Engineer: An arginine sits on a strand of this site, among aromatic side chains and close to an acidic loop. What protein does it belong to, and what binds it in the model?

Analyst: The target is an S1 motif domain-containing protein from a Thorarchaeota archaeon, possibly just one domain of it, and the binder is an antibody Fv. All structures and binding effects here are computed and would need experiments to confirm them.

Engineer: The target sequence is MNKTLSGRIASHTLGRFGGKDIRYGFIGLELPSGEHVRAKVDKYTESETFQIGEQVEVDVETLGDTDIWVARKIRKLH

The starting Fv, numbered sequentially along each chain, is VH: QVQLVQSGPEVKKPGTSMKISCKASGFTSKSLLFQWVRQARGQRLEWIGWIELYDGLTNYAQKFQERVTITRDMSTSTAYMELSSLRSEDTAVYYCAALSLSTVHRDYWGQGTLVTVSS VL: DIQMTQSPSSLSASVGDRVTITCRASQSVGYNVNWYQQKPGRAPKLLIYAVRFLQSGVPSRFSGSGSGTDFTLTISSLQPEDFATYYCQQEQMLTFTFGQGTKLEIK

The predicted pose of the binder on its target:
Amino acid sequence: MNKTLSGRIASHTLGRFGGKDIRYGFIGLELPSGEHVRAKVDKYTESETFQIGEQVEVDVETLGDTDIWVARKIRKLH
Amino acid sequence: QVQLVQSGPEVKKPGTSMKISCKASGFTSKSLLFQWVRQARGQRLEWIGWIELYDGLTNYAQKFQERVTITRDMSTSTAYMELSSLRSEDTAVYYCAALSLSTVHRDYWGQGTLVTVSS
Amino acid sequence: DIQMTQSPSSLSASVGDRVTITCRASQSVGYNVNWYQQKPGRAPKLLIYAVRFLQSGVPSRFSGSGSGTDFTLTISSLQPEDFATYYCQQEQMLTFTFGQGTKLEIK
């Protein structure tokens, strides 16, 4: 399932594992409704920003057969 | 109605290993990050590590890196934590906690497992 | 690993008091700080995530603030059920470390 979310980056937990050049973790978005949602970030995520407070659009899709959202693109809003 | 159920209490001798389990039910399976946290009597909470149920990725606190192994069985939504080379200071209540990766900051905790290490 | 230092380690207060608990990280954690409440013999309970957001079912008298290295939990009007131990927790870089705790006791 593919979806585009618009909101403010409210949190993130990002890291790398074992000398690998893999960015991995999660971001939290505060949506205009006030709802706070989470998306996974992996090595395939293309992002313009991870800065807390930034207004963004995030293209998400489900990871495999799970209900985990994975961020594919994170774009700054103008 | 989500629930984490941990295996029962254990008494161990120094130098041995222990392995405890945490089974999740009521979740949509495979969307969980399991954490292990311990607390000795009267002491602070101490994070041990986590495992992601879906892909088996782990991360361990530096203090435990050489002695801990966290594993999972995705088909039963169960996480396991094994701690080797036990010492008396490893006596604690061991908690599992689960974080749903599909929703923000749902906080689910098991009932705790007392592990006592004494000669 | 990032260390979290709480202050004070214990605090005596009366019902109705405004209570402030602080937490300092050994390096910047941005907004990756949660607050937990724990009562004796019970597992911890999440109160606040990402510094300022209340977990579902948590009373509005709880609030959080801060960024970077300095974080604060505030209880605006203390209730009898709020006597417990409080922990801050960071989750920067997928490492999850707790402060040493603040025991809040009835005066």

Where does the Fv sit?

Analyst: That arginine is target R38, which meets CDR-H3. CDR-H2 faces target F17, Y24 and K40, and CDR-H1 reaches D67 and I68. VL covers target A10, H12, T13, E30 and H36.

Engineer: Take VH E52D. Is it a stronger or a weaker binder than the starting design?

Analyst: A stronger one, by prediction. In CDR-H2, glutamate hydrogen bonds to target Y24 and forms a salt bridge with K40. Aspartate keeps both and also rests against Y24, as VH W50 now does. The shorter acid probably lets the loop settle closer. This design becomes the baseline.

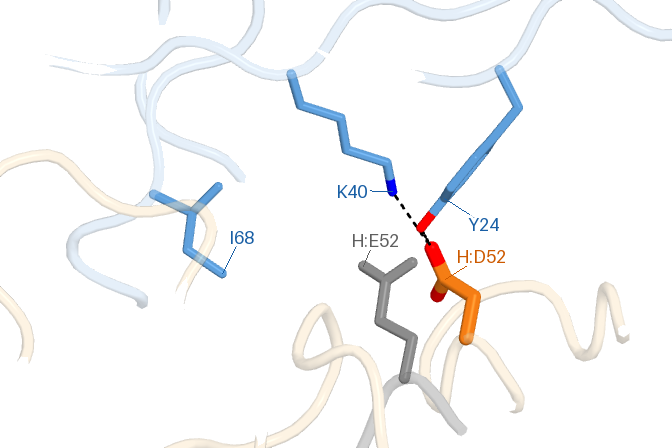
VH E52D beside target Y24, K40 and I68, with the old side chain gray, the new one orange and target residues blue. In every panel, a dashed line is a polar contact in that particular model; the discussion ignores those that don't recur across predictions.

Engineer: Describe how VH L101M binds compared with that baseline.

Analyst: It is predicted to bind about as well. Leucine and methionine both lie against target F26 from CDR-H3, so the ring seems content with either hydrophobic partner. Leucine stays.

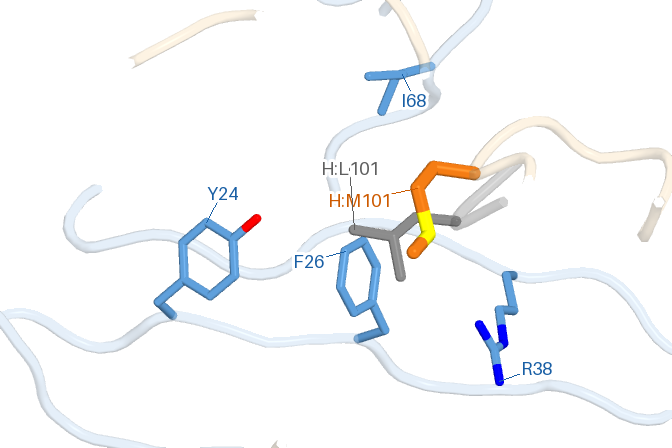
VH L101M with target Y24, F26, R38 and I68.

Engineer: Is VH T103P a better binder?

Analyst: Yes, far better in the model. Threonine in CDR-H3 contacts target W69. Proline keeps that contact and adds a backbone-to-backbone hydrogen bond with R38. VH S29 and S31 also gain hydrogen bonds to target D67, and VH Y54 gains contact with T66. Proline restricts the backbone, which plausibly holds the loop in a shape that pairs with the target strand. The mutation joins the baseline.

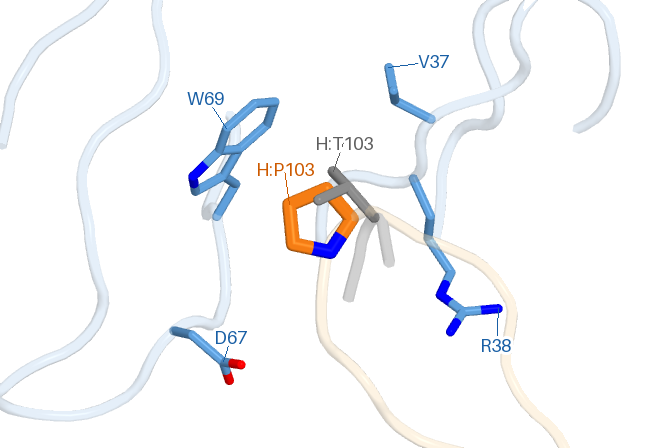
VH T103P with target V37, R38, D67 and W69.

Engineer: Which way does VH L33Y go, stronger or weaker?

Analyst: Much weaker, as computed. Both residues only graze target Y24 from CDR-H1, but with tyrosine, VH W50 loses target F17 and Y24, and VH D55 loses its salt bridge to K40. The larger ring may crowd CDR-H2 out of position. The baseline keeps leucine.

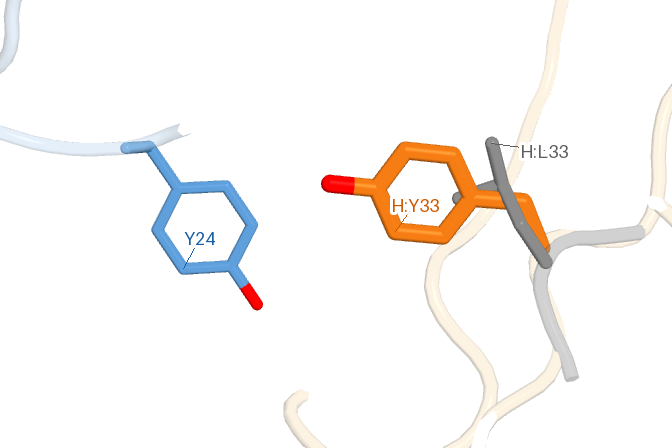
VH L33Y with target Y24.

Engineer: How does VH S31W compare?

Analyst: It is expected to bind more weakly. Serine in CDR-H1 hydrogen bonds to target D67 and sits against I68, whereas tryptophan merely brushes L63 and I68. VH K30 gains a salt bridge to target D65, but VH Y54 loses T66 and VH S102 loses a backbone hydrogen bond to R38. A small hydroxyl seems to suit this spot better than bulk, so serine stays.

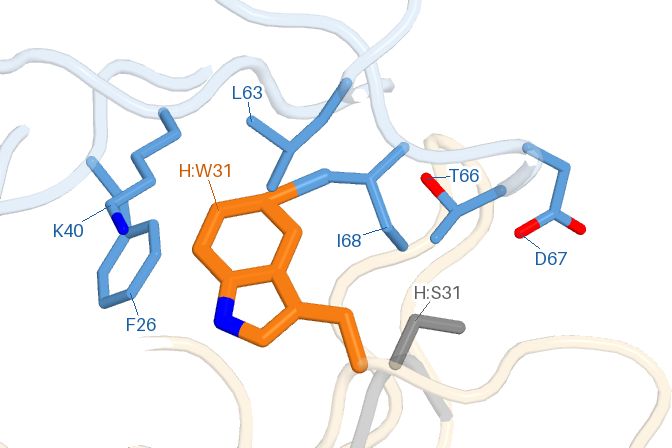
VH S31W with target L63, T66, D67 and I68.

Engineer: Does VL Q92H make a better binder?

Analyst: No, the predictions put them on par. Glutamine and histidine in CDR-L3 each make only slight contact with target T13. VL E91 and L94 gain backbone hydrogen bonds to T13, without a clear benefit. The baseline is unchanged.

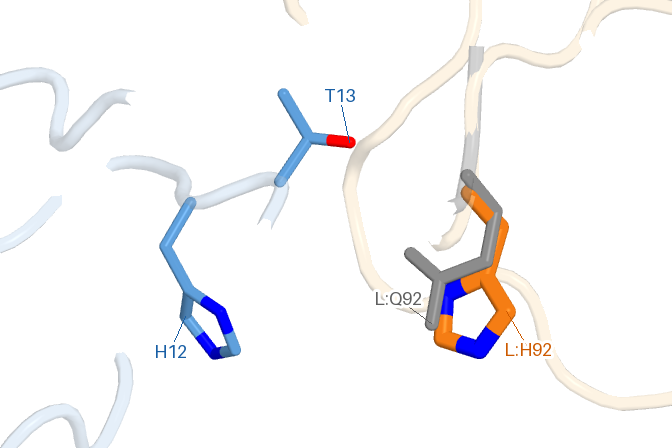
VL Q92H with target H12 and T13.

Engineer: Is VH S31W together with VL F53L stronger or weaker?

Analyst: The pair is predicted to be far weaker. Tryptophan again gives up the bond to target D67. In CDR-L2, phenylalanine spans target A10, E30 and H36, while leucine reaches only H36. Other contacts with T66, D67 and R38 go too, despite new ones from VH L33 to F26 and VL E91 to R38. The loss exceeds that of S31W alone, suggesting that F53L adds to it. Neither is kept.

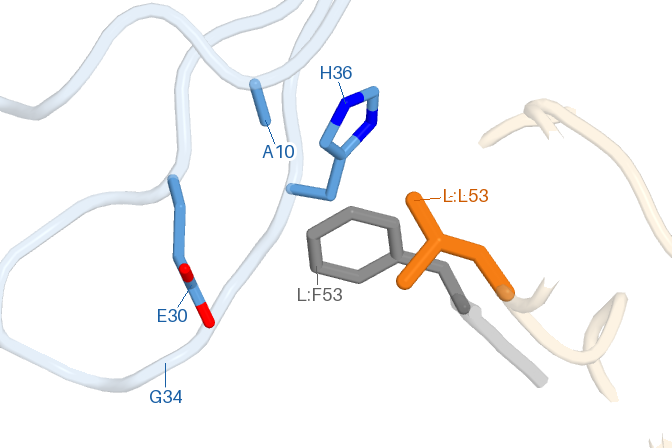
VL F53L with target A10, E30, G34 and H36.

Engineer: Describe the binding of VL F53P, with no other mutation.

Analyst: Its modelled binding is much weaker. Proline retains target H36 but loses A10 and E30, and VH S102 loses its backbone bond to R38. The small ring probably cannot cover the same surface, and it may also distort CDR-L2. It is dropped.

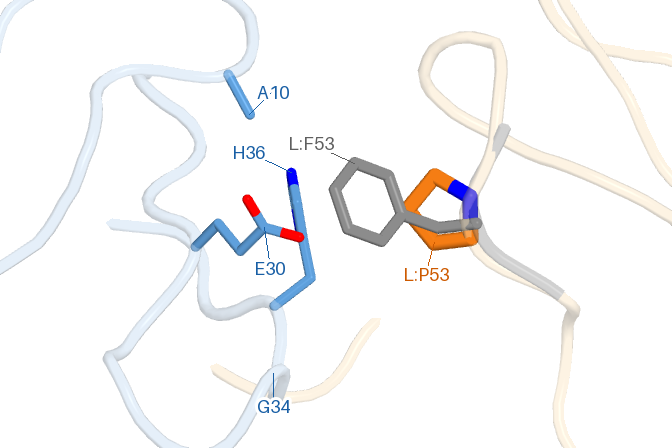
VL F53P with target A10, E30, G34 and H36.

Engineer: Is VL F53N better than the baseline?

Analyst: No, it is predicted to be far poorer. Asparagine also touches only target H36, and VH S29 loses its bond to D67. Leucine, proline and asparagine differ in chemistry yet give up the same two contacts, so the breadth of the aromatic ring is likely what matters. Phenylalanine stays.

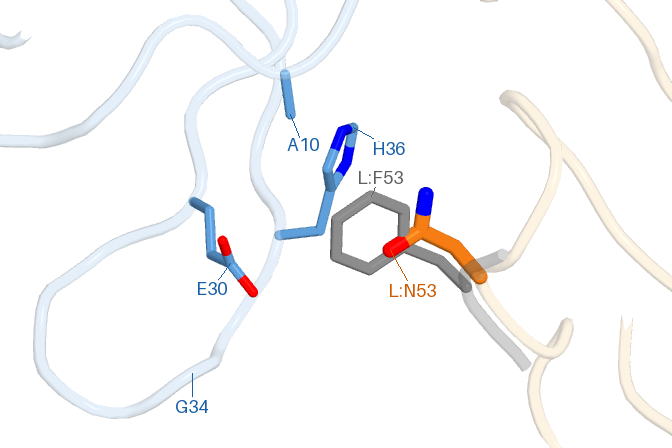
VL F53N with target A10, E30, G34 and H36.

Engineer: Is VH V104I stronger or weaker?

Analyst: Neither; its computed binding is equivalent. Valine in CDR-H3 skims target R38, and isoleucine skims H36 and V37 as well. Such light contacts apparently add little, and valine remains.

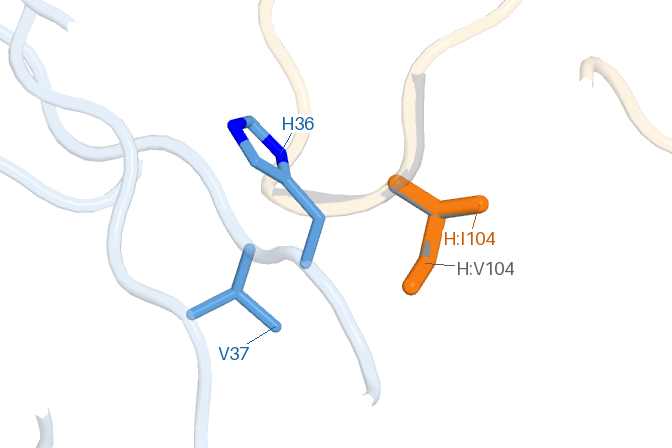
VH V104I with target H36 and V37.

Engineer: How does VL N32D bind relative to the baseline?

Analyst: More weakly, the model says. Asparagine in CDR-L1 hydrogen bonds to the backbone of target H12. Aspartate instead bonds to and leans on T13, while VH S102 loses its backbone bond to R38. The exchange may be a poor one, or the new charge may be uncomfortable in these surroundings. The baseline holds.

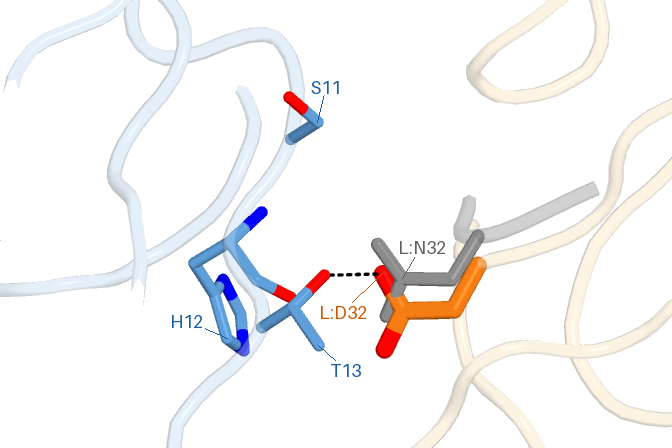
VL N32D with target S11, H12 and T13.

Engineer: Does VH L101V with VL A50G give a better binder?

Analyst: No, a poorer one by prediction. Leucine in this baseline contacts target F26 and I68, whereas valine only grazes R38. Glycine loses alanine's faint CDR-L2 contacts with target S11 and H36. Other VH residues pick up Y24, F26 and R38, but two bonds to D67 and a salt bridge to K40 disappear. Valine may be too short where leucine and methionine both reach, though the two mutations cannot be separated. Neither goes forward.

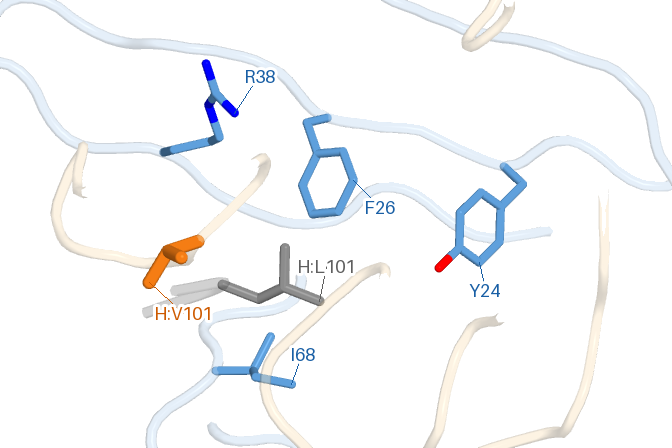
VH L101V with target Y24, F26, R38 and I68.

Engineer: Is VH L57Y with VH T58P a stronger or a weaker binder?

Analyst: Far weaker, as modelled. In CDR-H2, leucine lies against target F17 and Y24, and threonine lightly touches F17. Neither replacement holds a steady contact, and VH N59 loses F17 too. The bulkier ring, the constrained backbone or both may pull this stretch away from the aromatic patch. Both are dropped.

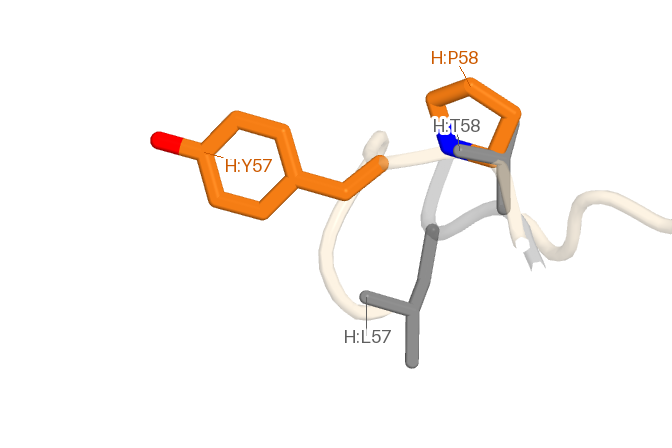
VH L57Y and T58P, with the old binder laid onto the new pose and no target residue close enough to draw.

Engineer: Describe how VH Y54F compares.

Analyst: It is expected to bind less tightly. Tyrosine in CDR-H2 rests on target L63 and T66, while phenylalanine just brushes L63, and VH D55 loses its salt bridge to K40. Only a hydroxyl is removed, so that group may help seat the ring against this partly polar loop. Tyrosine stays.

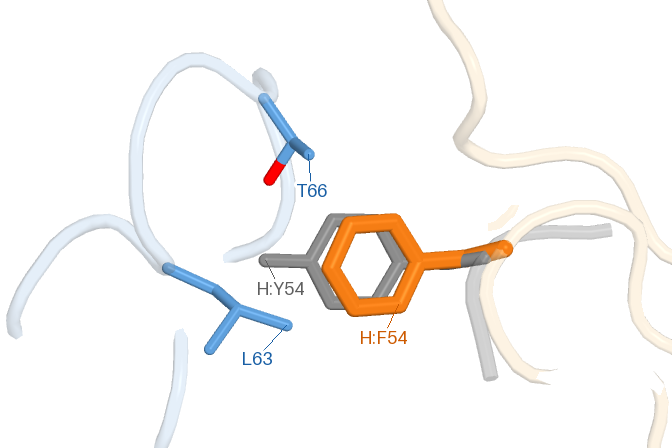
VH Y54F with target L63 and T66.

Engineer: Is VL N32D combined with VL E91I a better binder?

Analyst: Yes, it is predicted to be better. Aspartate again trades the target H12 backbone for T13, and position 91 in CDR-L3 only grazes T13 with either side chain. However, VL G30 gains a backbone-to-backbone bond with target H12, VL Y31 gains S11, and VH H105 gains a hydrogen bond to R38. Since N32D alone is weaker, E91I makes the difference in this pairing, perhaps by removing an acid near the new aspartate. Its effect alone is unknown. Both enter the baseline.

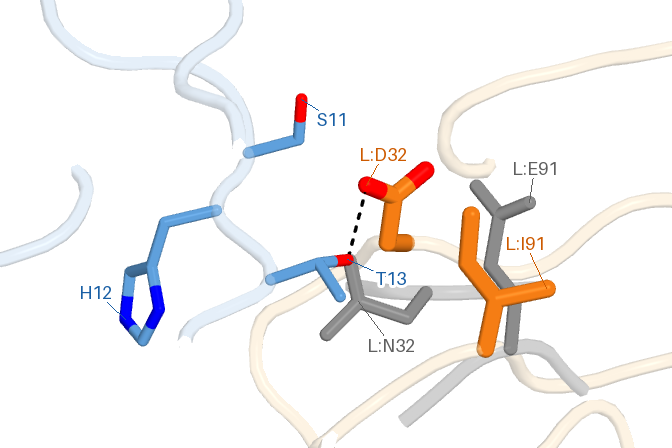
VL N32D and E91I with target S11, H12 and T13.

Engineer: Is VH S31E with VL Y31K stronger or weaker than that?

Analyst: Much weaker, by prediction. Glutamate loses serine's contacts with target D67 and I68, plausibly repelled by the acidic loop. Lysine in CDR-L1 keeps tyrosine's contact with target I52 but loses S11. VH L99, P103 and H105 all lose interactions with R38, and new contacts with I68, H36 and D67 do not compensate. Neither mutation can be blamed alone, and neither is kept.

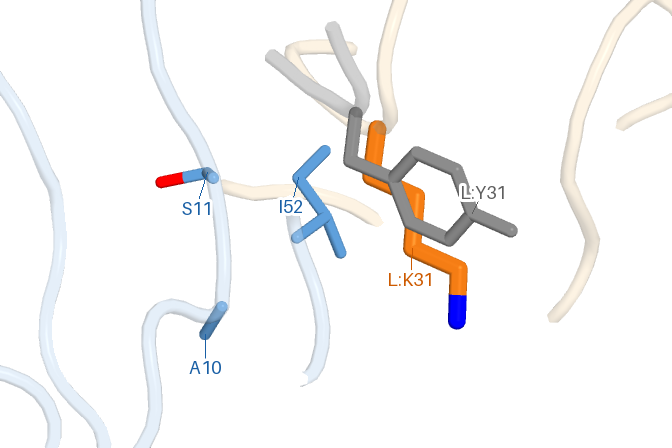
VL Y31K with target A10, S11 and I52.

Engineer: Which design is best overall?

Analyst: The one carrying VH E52D and T103P with VL N32D and E91I. It is predicted to bind far better than the start, with a confidently modelled interface.

Its sequence is VH: QVQLVQSGPEVKKPGTSMKISCKASGFTSKSLLFQWVRQARGQRLEWIGWIDLYDGLTNYAQKFQERVTITRDMSTSTAYMELSSLRSEDTAVYYCAALSLSPVHRDYWGQGTLVTVSS VL: DIQMTQSPSSLSASVGDRVTITCRASQSVGYDVNWYQQKPGRAPKLLIYAVRFLQSGVPSRFSGSGSGTDFTLTISSLQPEDFATYYCQQIQMLTFTFGQGTKLEIK

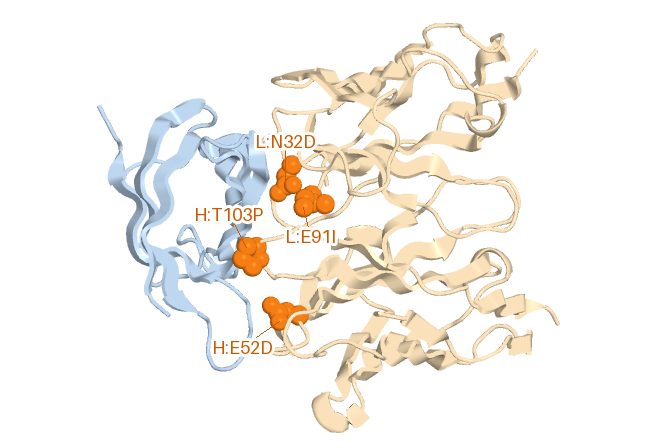
The final complex, with the target pale blue, the binder pale orange and side chains that differ from the start as orange spheres.

Engineer: So what does this target want from a binder?

Analyst: The predictions favor a CDR-H3 that pairs with the backbone of target R38, with proline at VH 103 against V37 and W69, and leucine or methionine at VH 101 against F26. Target Y24 and K40 suit a short acid at VH 52, supported by VH D55, while VH W50 and L57 cover F17 and Y24. The target's L63 to I68 loop favors serine at VH 31 and tyrosine at VH 54.

On VL, the predictions favor phenylalanine at 53 across target A10, E30 and H36, and aspartate at 32 facing T13 when paired with isoleucine at 91. They disfavor that aspartate alone, smaller residues at VL 53, bulky rings at VH 31 or 33, and removing the VH Y54 hydroxyl. Paired mutations also suggest avoiding an acid near target D67, a shorter side chain at VH 101, and changes that lift CDR-H2 off F17.